# Designing an antibody Fv against a SirA-like protein from Bacillota

Target sequence: MPNILDARGRSCPEPVIITENAIKSNPNSSLKVLVDSYAAVENITRFVTKKGYNVNIEENNHEFTLNIKK

Starting Fv, numbered sequentially along each chain: VH: QVQLLESGAELARPGASVKLSCKASGYDFTEYSIQWVRQRPGQGLEWIGAINLLLGIIRYSQKFKGKATLTADTSSSTASMQLSSLASEDSAVYYCARDVSTPSYWGQGTSVTVSS VL: DIQMTQSPSSLSASLGGKVTITCKANQDVGDYLAWYQHKPGKGPRLLIYYASKLHSGISSRFSGSGSGRDYSFSISNLEPEDAATYYCLQSHSSTATFGGGTKLEIK

The two are predicted to dock like this:
Amino acid sequence: MPNILDARGRSCPEPVIITENAIKSNPNSSLKVLVDSYAAVENITRFVTKKGYNVNIEENNHEFTLNIKK
Amino acid sequence: QVQLLESGAELARPGASVKLSCKASGYDFTEYSIQWVRQRPGQGLEWIGAINLLLGIIRYSQKFKGKATLTADTSSSTASMQLSSLASEDSAVYYCARDVSTPSYWGQGTSVTVSS
Amino acid sequence: DIQMTQSPSSLSASLGGKVTITCKANQDVGDYLAWYQHKPGKGPRLLIYYASKLHSGISSRFSGSGSGRDYSFSISNLEPEDAATYYCLQSHSSTATFGGGTKLEIK
């Protein structure tokens, strides 16, 4: 089961910072990040892709789950 | 030196289609979404849509669904927008931009004139 | 699509003065709110992003504040080049939305 981080309700840039810390802690693990803003989706995607990760999103009821893995 | 260079002015007749292009340079083309905005004469800015190549997602404002079609060609670093079924209200200046929510870069604008 | 209501639609102010423009969203936009300057014949210019962060190279005479649904933008010590139309933009939802714009004249 991948690690799950809940960044919903967080103001920018905190969702990216939380994601960065999780990746540094477990660089080869899968990660799910929950956000409620599309800007956060795009910012996190750009950050982790530069670090060599792949991302896809799932949208449900105006919330987003980013699935991040190598 | 990020640069977005838009295609030249277009003159079209009602009912026709046009395809506007936006060539990006100075960065990895896929890293940022390319977004499209228009301004009709005497009107404000309107967000049309965005294409995100990392996510494989295209989003449109509700107003522009069925009017605009966004594509991108990574081999030429070019984003394109096709406007279909043109009408006089589509006469506007159209901008492309590299993202709009973070520090962003904008094209110079492409004028589209639709006249009978 | 989120609706953005920008006020006022126009204003006139004197050199050296201060103006304040507001944007109200019809739902919480989580500080994903930017302010743009737009002059005829030029592309829009980003001034403020994330509600309050000054874009690189932009004068500290420009400022932004607010949270949730209510946001404000101010220009202090007005200069002639500040004559322009100003827009807020929300990027919280997947379909971004501009406010209606505020035309600023310097007298």

All structures and binding changes described here were computed predictions, and none was checked by measurement.

## Light-chain CDR2 and the target's C12 loop

Following light-chain Y50E, the first candidate was predicted to bind the target much more strongly than the starting design. The tyrosine had packed against target C12 and hydrogen-bonded to target N43. Glutamate kept only the C12 contact, but light-chain G30 gained a backbone-to-backbone hydrogen bond with C12. Removing the bulky ring may have let the neighboring CDR1 settle closer to the target loop. This candidate became the incumbent.

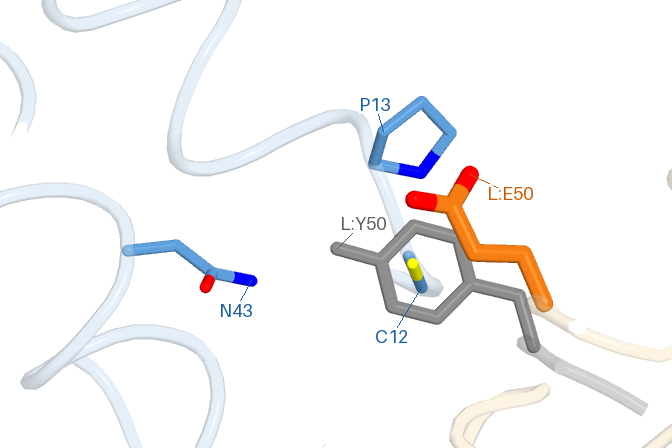
Light-chain Y50E near target C12, P13 and N43, with the old side chain in gray, the new one in orange and target residues in blue. Throughout, dashed lines are the polar contacts of just the one model drawn; only those that persist from model to model count as bonds in the text.

## Heavy-chain CDR3 and the target helix

With heavy-chain V100Y, the binder likely ranked far above the incumbent. Valine had only grazed target E42, whereas tyrosine lay against target Y38, A39 and E42. The long, flat side chain probably covered a stretch of helix that valine could not reach. The replacement was carried forward alongside light-chain Y50E.

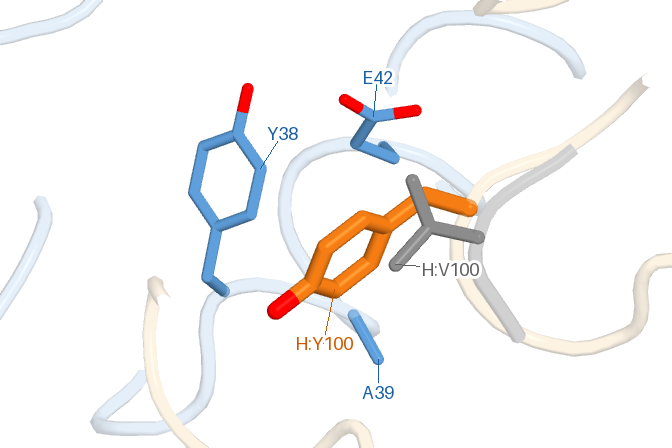
Heavy-chain V100Y beside target Y38, A39 and E42.

Heavy-chain S101P was likely a large setback. In the incumbent, the serine hydrogen-bonded to target N43, but proline made no lasting contact. Heavy-chain Y100 picked up packing on target R46, while heavy-chain D99 lost its salt bridge to that arginine, and heavy-chain E31 and N52 lost their packing on target R46 and E42, respectively. Proline has no hydrogen-bond donor and restricts the backbone, so it may have both removed a polar link and reshaped the loop.

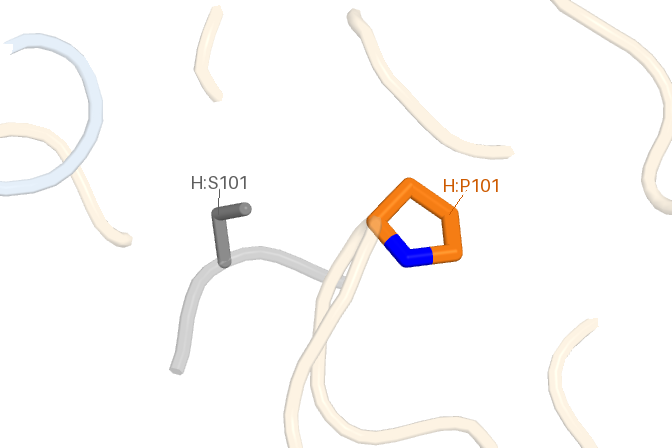
Heavy-chain S101P, with the old binder laid onto the new pose and no target residue near enough to be drawn.

Following heavy-chain S101D, the binder was expected to hold the target about as strongly as before. Aspartate preserved the hydrogen bond to target N43 and added packing on target A39, while light-chain E50 gained contact with target P13. A short polar side chain apparently could stand in for serine, but the extra contacts brought no clear advantage, and the incumbent stayed.

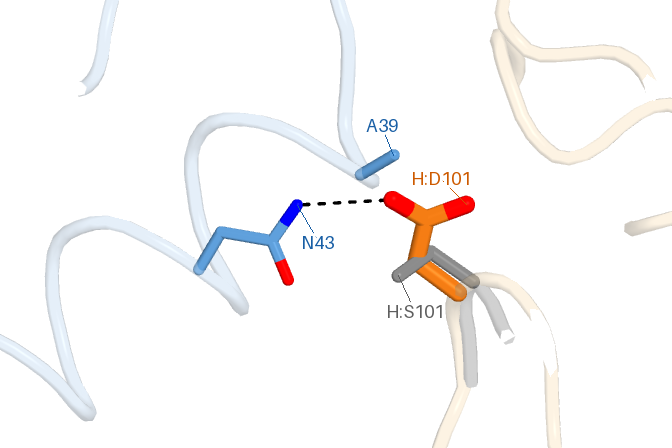
Heavy-chain S101D beside target A39 and N43.

With heavy-chain D99G, the candidate likely fell far below the incumbent as a binder. The aspartate had sat close to the like-charged target E42, but it had also formed a salt bridge with target R46. Glycine had no steady contact with either. Heavy-chain Y100 gained packing on R46 and lost it on target Y38, and heavy-chain E31 and N52 again stopped packing on target R46 and E42. The salt bridge and a less flexible loop were probably worth more than any relief from charge repulsion.

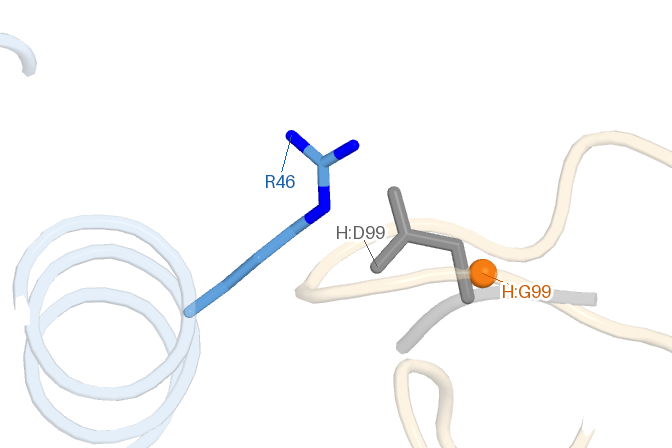
Heavy-chain D99G near target R46.

## Light-chain CDR1 and heavy-chain CDR2

Light-chain D31S was likely a wash. Aspartate had only brushed target S11 and C12, and serine brushed C12 alone. This side chain seemed too peripheral for its charge to matter much, and the replacement was not kept.

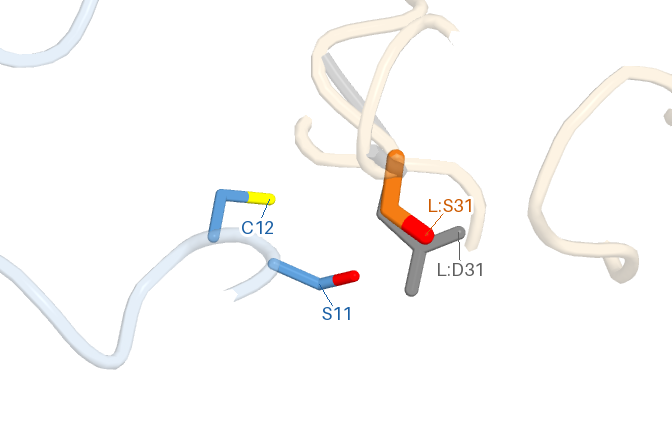
Light-chain D31S near target S11 and C12.

Following heavy-chain N52F, predicted binding was much weaker. The asparagine had both packed against target E42 and hydrogen-bonded to it. The candidate could not be placed on the target reliably, so its contacts were unknown. Plausibly, a large nonpolar ring crowded the site and deprived the carboxylate of a partner.

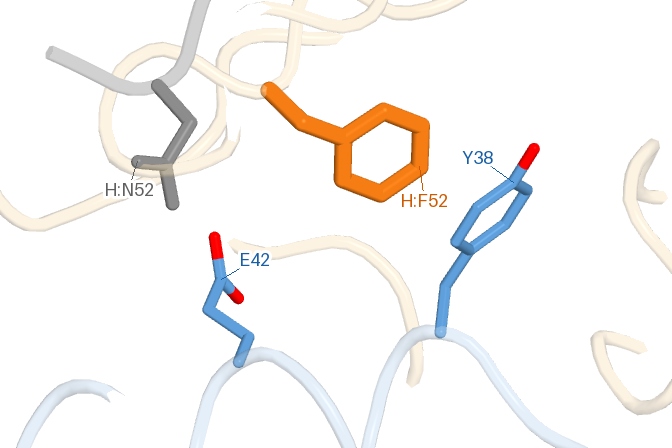
Heavy-chain N52F near target Y38 and E42.

With heavy-chain L55V, the binder likely ranked far below the incumbent. Valine still packed on target T45 and I57, as leucine had, and the differences lay elsewhere. Heavy-chain L54 gained contact with target R46, while heavy-chain E31, N52 and Y100 lost their packing on target R46, E42 and Y38, respectively. The shorter, beta-branched side chain may have reached the same patch only by shifting how the heavy chain sat.

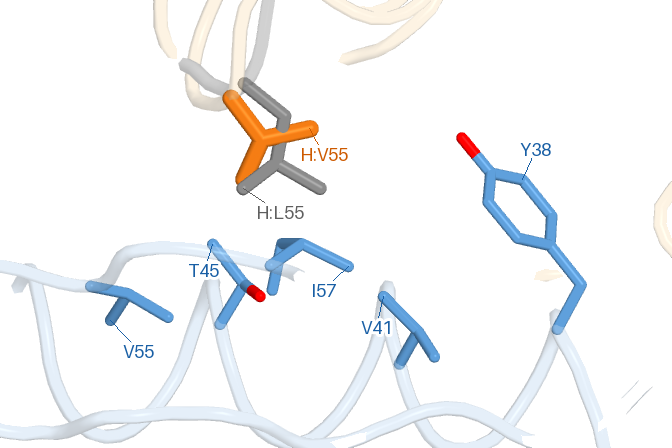
Heavy-chain L55V among target Y38, V41, T45, V55 and I57.

## The surface around target Y38 and A39

Heavy-chain Y100I was likely a setback. Isoleucine retained the packing on target Y38 and E42 but no longer reached target A39. Together with the earlier valine, this suggested that hydrophobicity alone was not enough and that tyrosine's length and broad face suited the site.

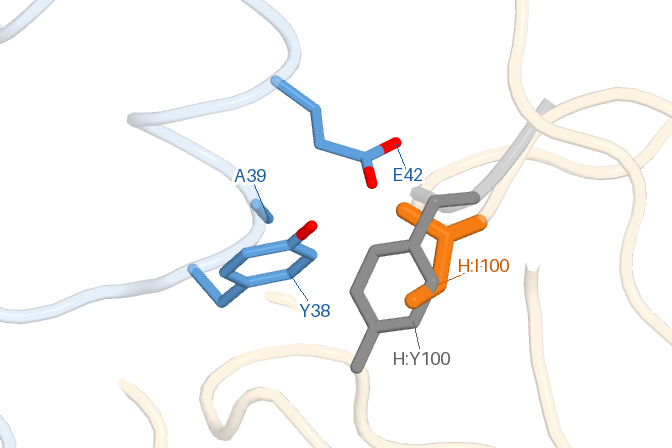
Heavy-chain Y100I beside target Y38, A39 and E42.

Following light-chain H92Y, modelled binding was about as strong as before. Both residues hydrogen-bonded to the backbone of target D36, packed on target S37 and paired backbone to backbone with target Y38. Tyrosine added packing on D36 and lost a backbone hydrogen bond to S37, which instead gained a hydrogen bond from light-chain Y32. These exchanges apparently balanced out, and histidine was retained.

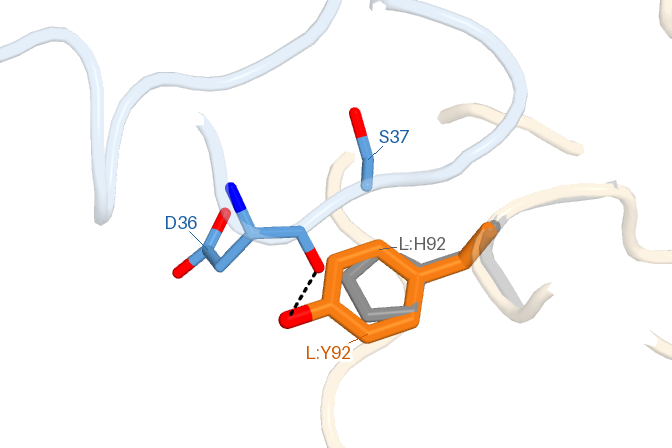
Light-chain H92Y beside target D36 and S37.

With heavy-chain S101K, the candidate likely ranked far beneath the incumbent as a binder. Serine had hydrogen-bonded to target N43, but the lysine variant gave no trustworthy pose from which to read contacts. Lysine was probably too long for a site that had accepted serine and aspartate, and its positive charge may have been unwelcome near target R46.

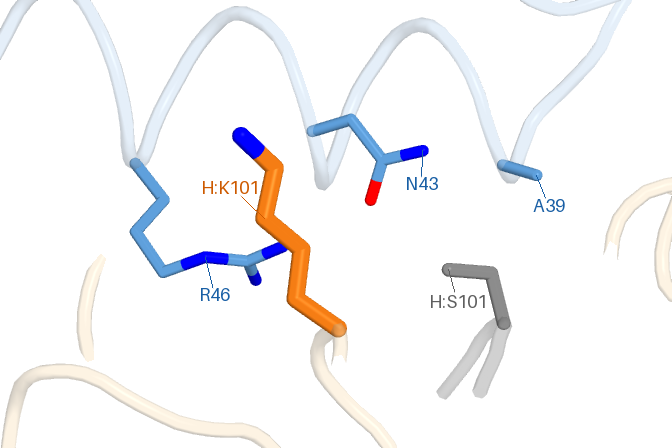
Heavy-chain S101K near target A39, N43 and R46, with the variant laid onto the earlier design's pose.

Heavy-chain R59F likely made little difference to binding. Arginine had formed a salt bridge with target E59, and phenylalanine gave this up to pack on target Y38. An ionic contact and an aromatic one seemed to be of similar value here, so the incumbent kept its arginine.

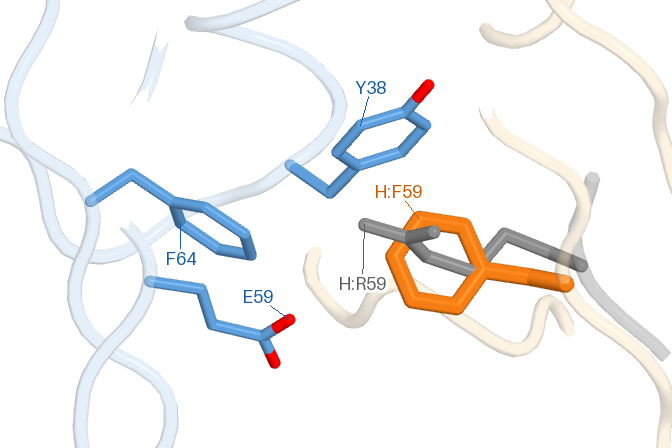
Heavy-chain R59F near target Y38, E59 and F64.

Following heavy-chain S101L, the binder was predicted to bind much more weakly. Leucine packed on target A39, E42 and N43 but could not make serine's hydrogen bond to N43. Heavy-chain N52 also lost its packing on E42, and heavy-chain Y100 its packing on A39. Leucine therefore appeared to touch more of the target at its neighbors' expense. Of the replacements tried here, only aspartate, which kept the hydrogen bond, had matched serine in the predictions.

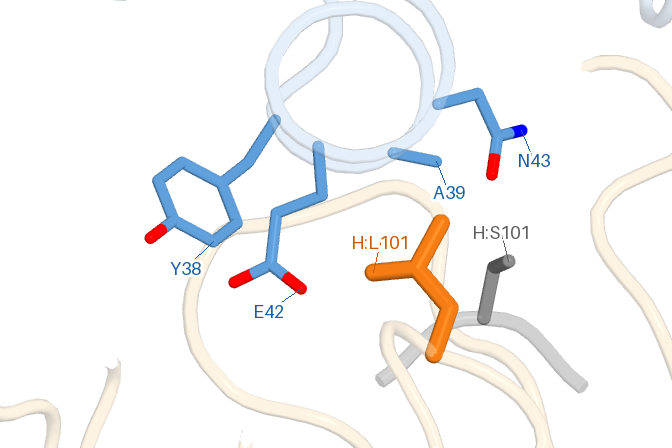
Heavy-chain S101L among target Y38, A39, E42 and N43.

## The target's T45 patch and the CDR1 loops

With heavy-chain L55Q, the binder likely ranked below the incumbent. Glutamine kept the packing on target T45 and I57 and added a hydrogen bond to the backbone of target V55, but heavy-chain I57 lost its contact with target I57. The new bond probably did not repay the cost of placing an amide against a largely nonpolar patch. With valine also disfavored, both leucine's shape and its hydrophobicity seemed to count.

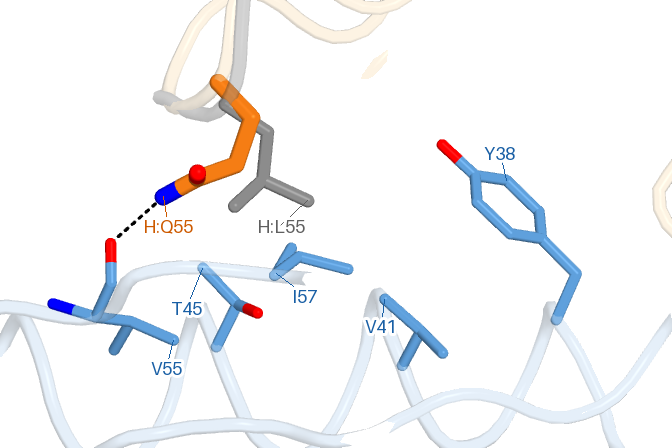
Heavy-chain L55Q among target Y38, V41, T45, V55 and I57.

Light-chain Y32F was likely a major setback. Phenylalanine kept tyrosine's packing on target C12, S37 and A39 and also touched target A40, so the contacts did not explain the result. The hydroxyl was the only chemical difference, although it had made no evident hydrogen bond to the target in the incumbent.

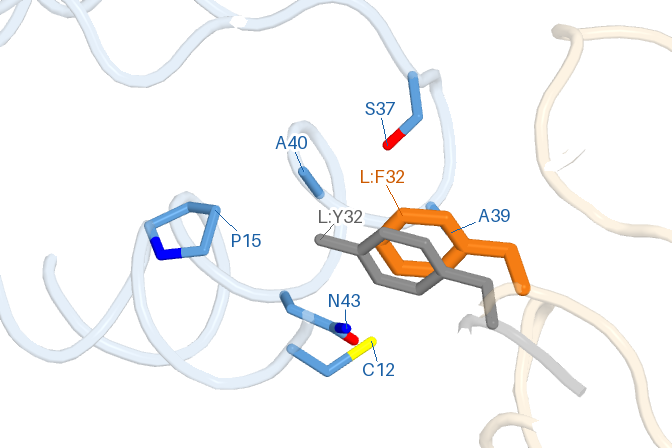
Light-chain Y32F among target C12, P15, S37, A39, A40 and N43.

Following heavy-chain S33A, the binder was expected to bind more weakly. Serine had hydrogen-bonded to target E42, which alanine only grazed. Heavy-chain E31 exchanged its packing on target R46 and K50 for a backbone hydrogen bond to R46. Heavy-chain N52 lost packing on E42 and gained a hydrogen bond to target Y38, while heavy-chain L54 came against R46. These new contacts apparently did not make up for the lost hydroxyl at the carboxylate.

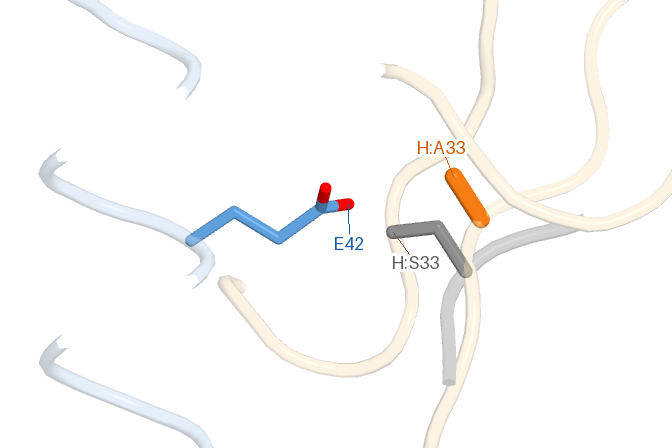
Heavy-chain S33A beside target E42.

## The resulting complex

The best design overall carried only light-chain Y50E and heavy-chain V100Y. It was predicted to bind far better than the starting Fv, with moderate confidence in the modelled interface.

Final sequence: VH: QVQLLESGAELARPGASVKLSCKASGYDFTEYSIQWVRQRPGQGLEWIGAINLLLGIIRYSQKFKGKATLTADTSSSTASMQLSSLASEDSAVYYCARDYSTPSYWGQGTSVTVSS VL: DIQMTQSPSSLSASLGGKVTITCKANQDVGDYLAWYQHKPGKGPRLLIYEASKLHSGISSRFSGSGSGRDYSFSISNLEPEDAATYYCLQSHSSTATFGGGTKLEIK

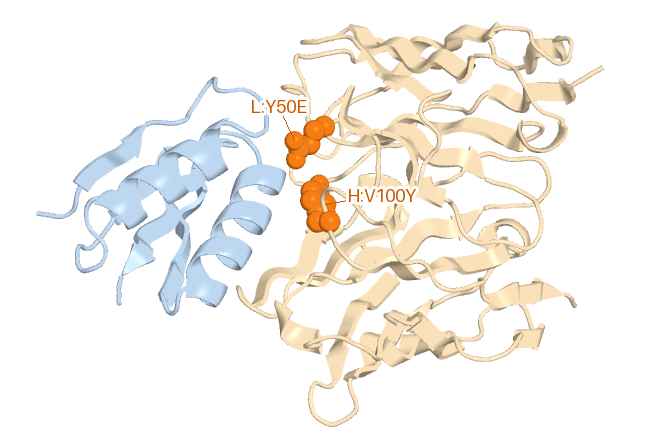
The whole final complex, with the target in pale blue, the binder in pale orange and the side chains that differ from the start as orange spheres.

## What the predictions favored for this target

The interface centered on the target helix from Y38 to K50. The predictions favored a large aromatic at heavy-chain 100, with tyrosine spanning target Y38, A39 and E42, surrounded by small polar side chains. These were heavy-chain S33 and N52 for target E42, serine or aspartate at heavy-chain 101 for target N43, and heavy-chain D99 for target R46. Beside the helix, leucine at heavy-chain 55 best suited target T45 and I57.

On the light chain, the predictions favored glutamate over tyrosine at 50, next to target C12, and tyrosine over phenylalanine at 32. Light-chain 92 accepted histidine or tyrosine, both of which bonded to the target backbone at D36 and Y38. Light-chain 31 and heavy-chain 59 each tolerated the replacement tried.

The predictions argued against proline or long side chains at heavy-chain 101, a bulky nonpolar ring at heavy-chain 52, and stripping the polar groups from heavy-chain 33 or 99. They also disfavored a shorter or polar side chain at heavy-chain 55 and a smaller aliphatic one at heavy-chain 100. Added contacts alone were a poor guide, especially when they came at the cost of the polar links to target E42, N43 and R46.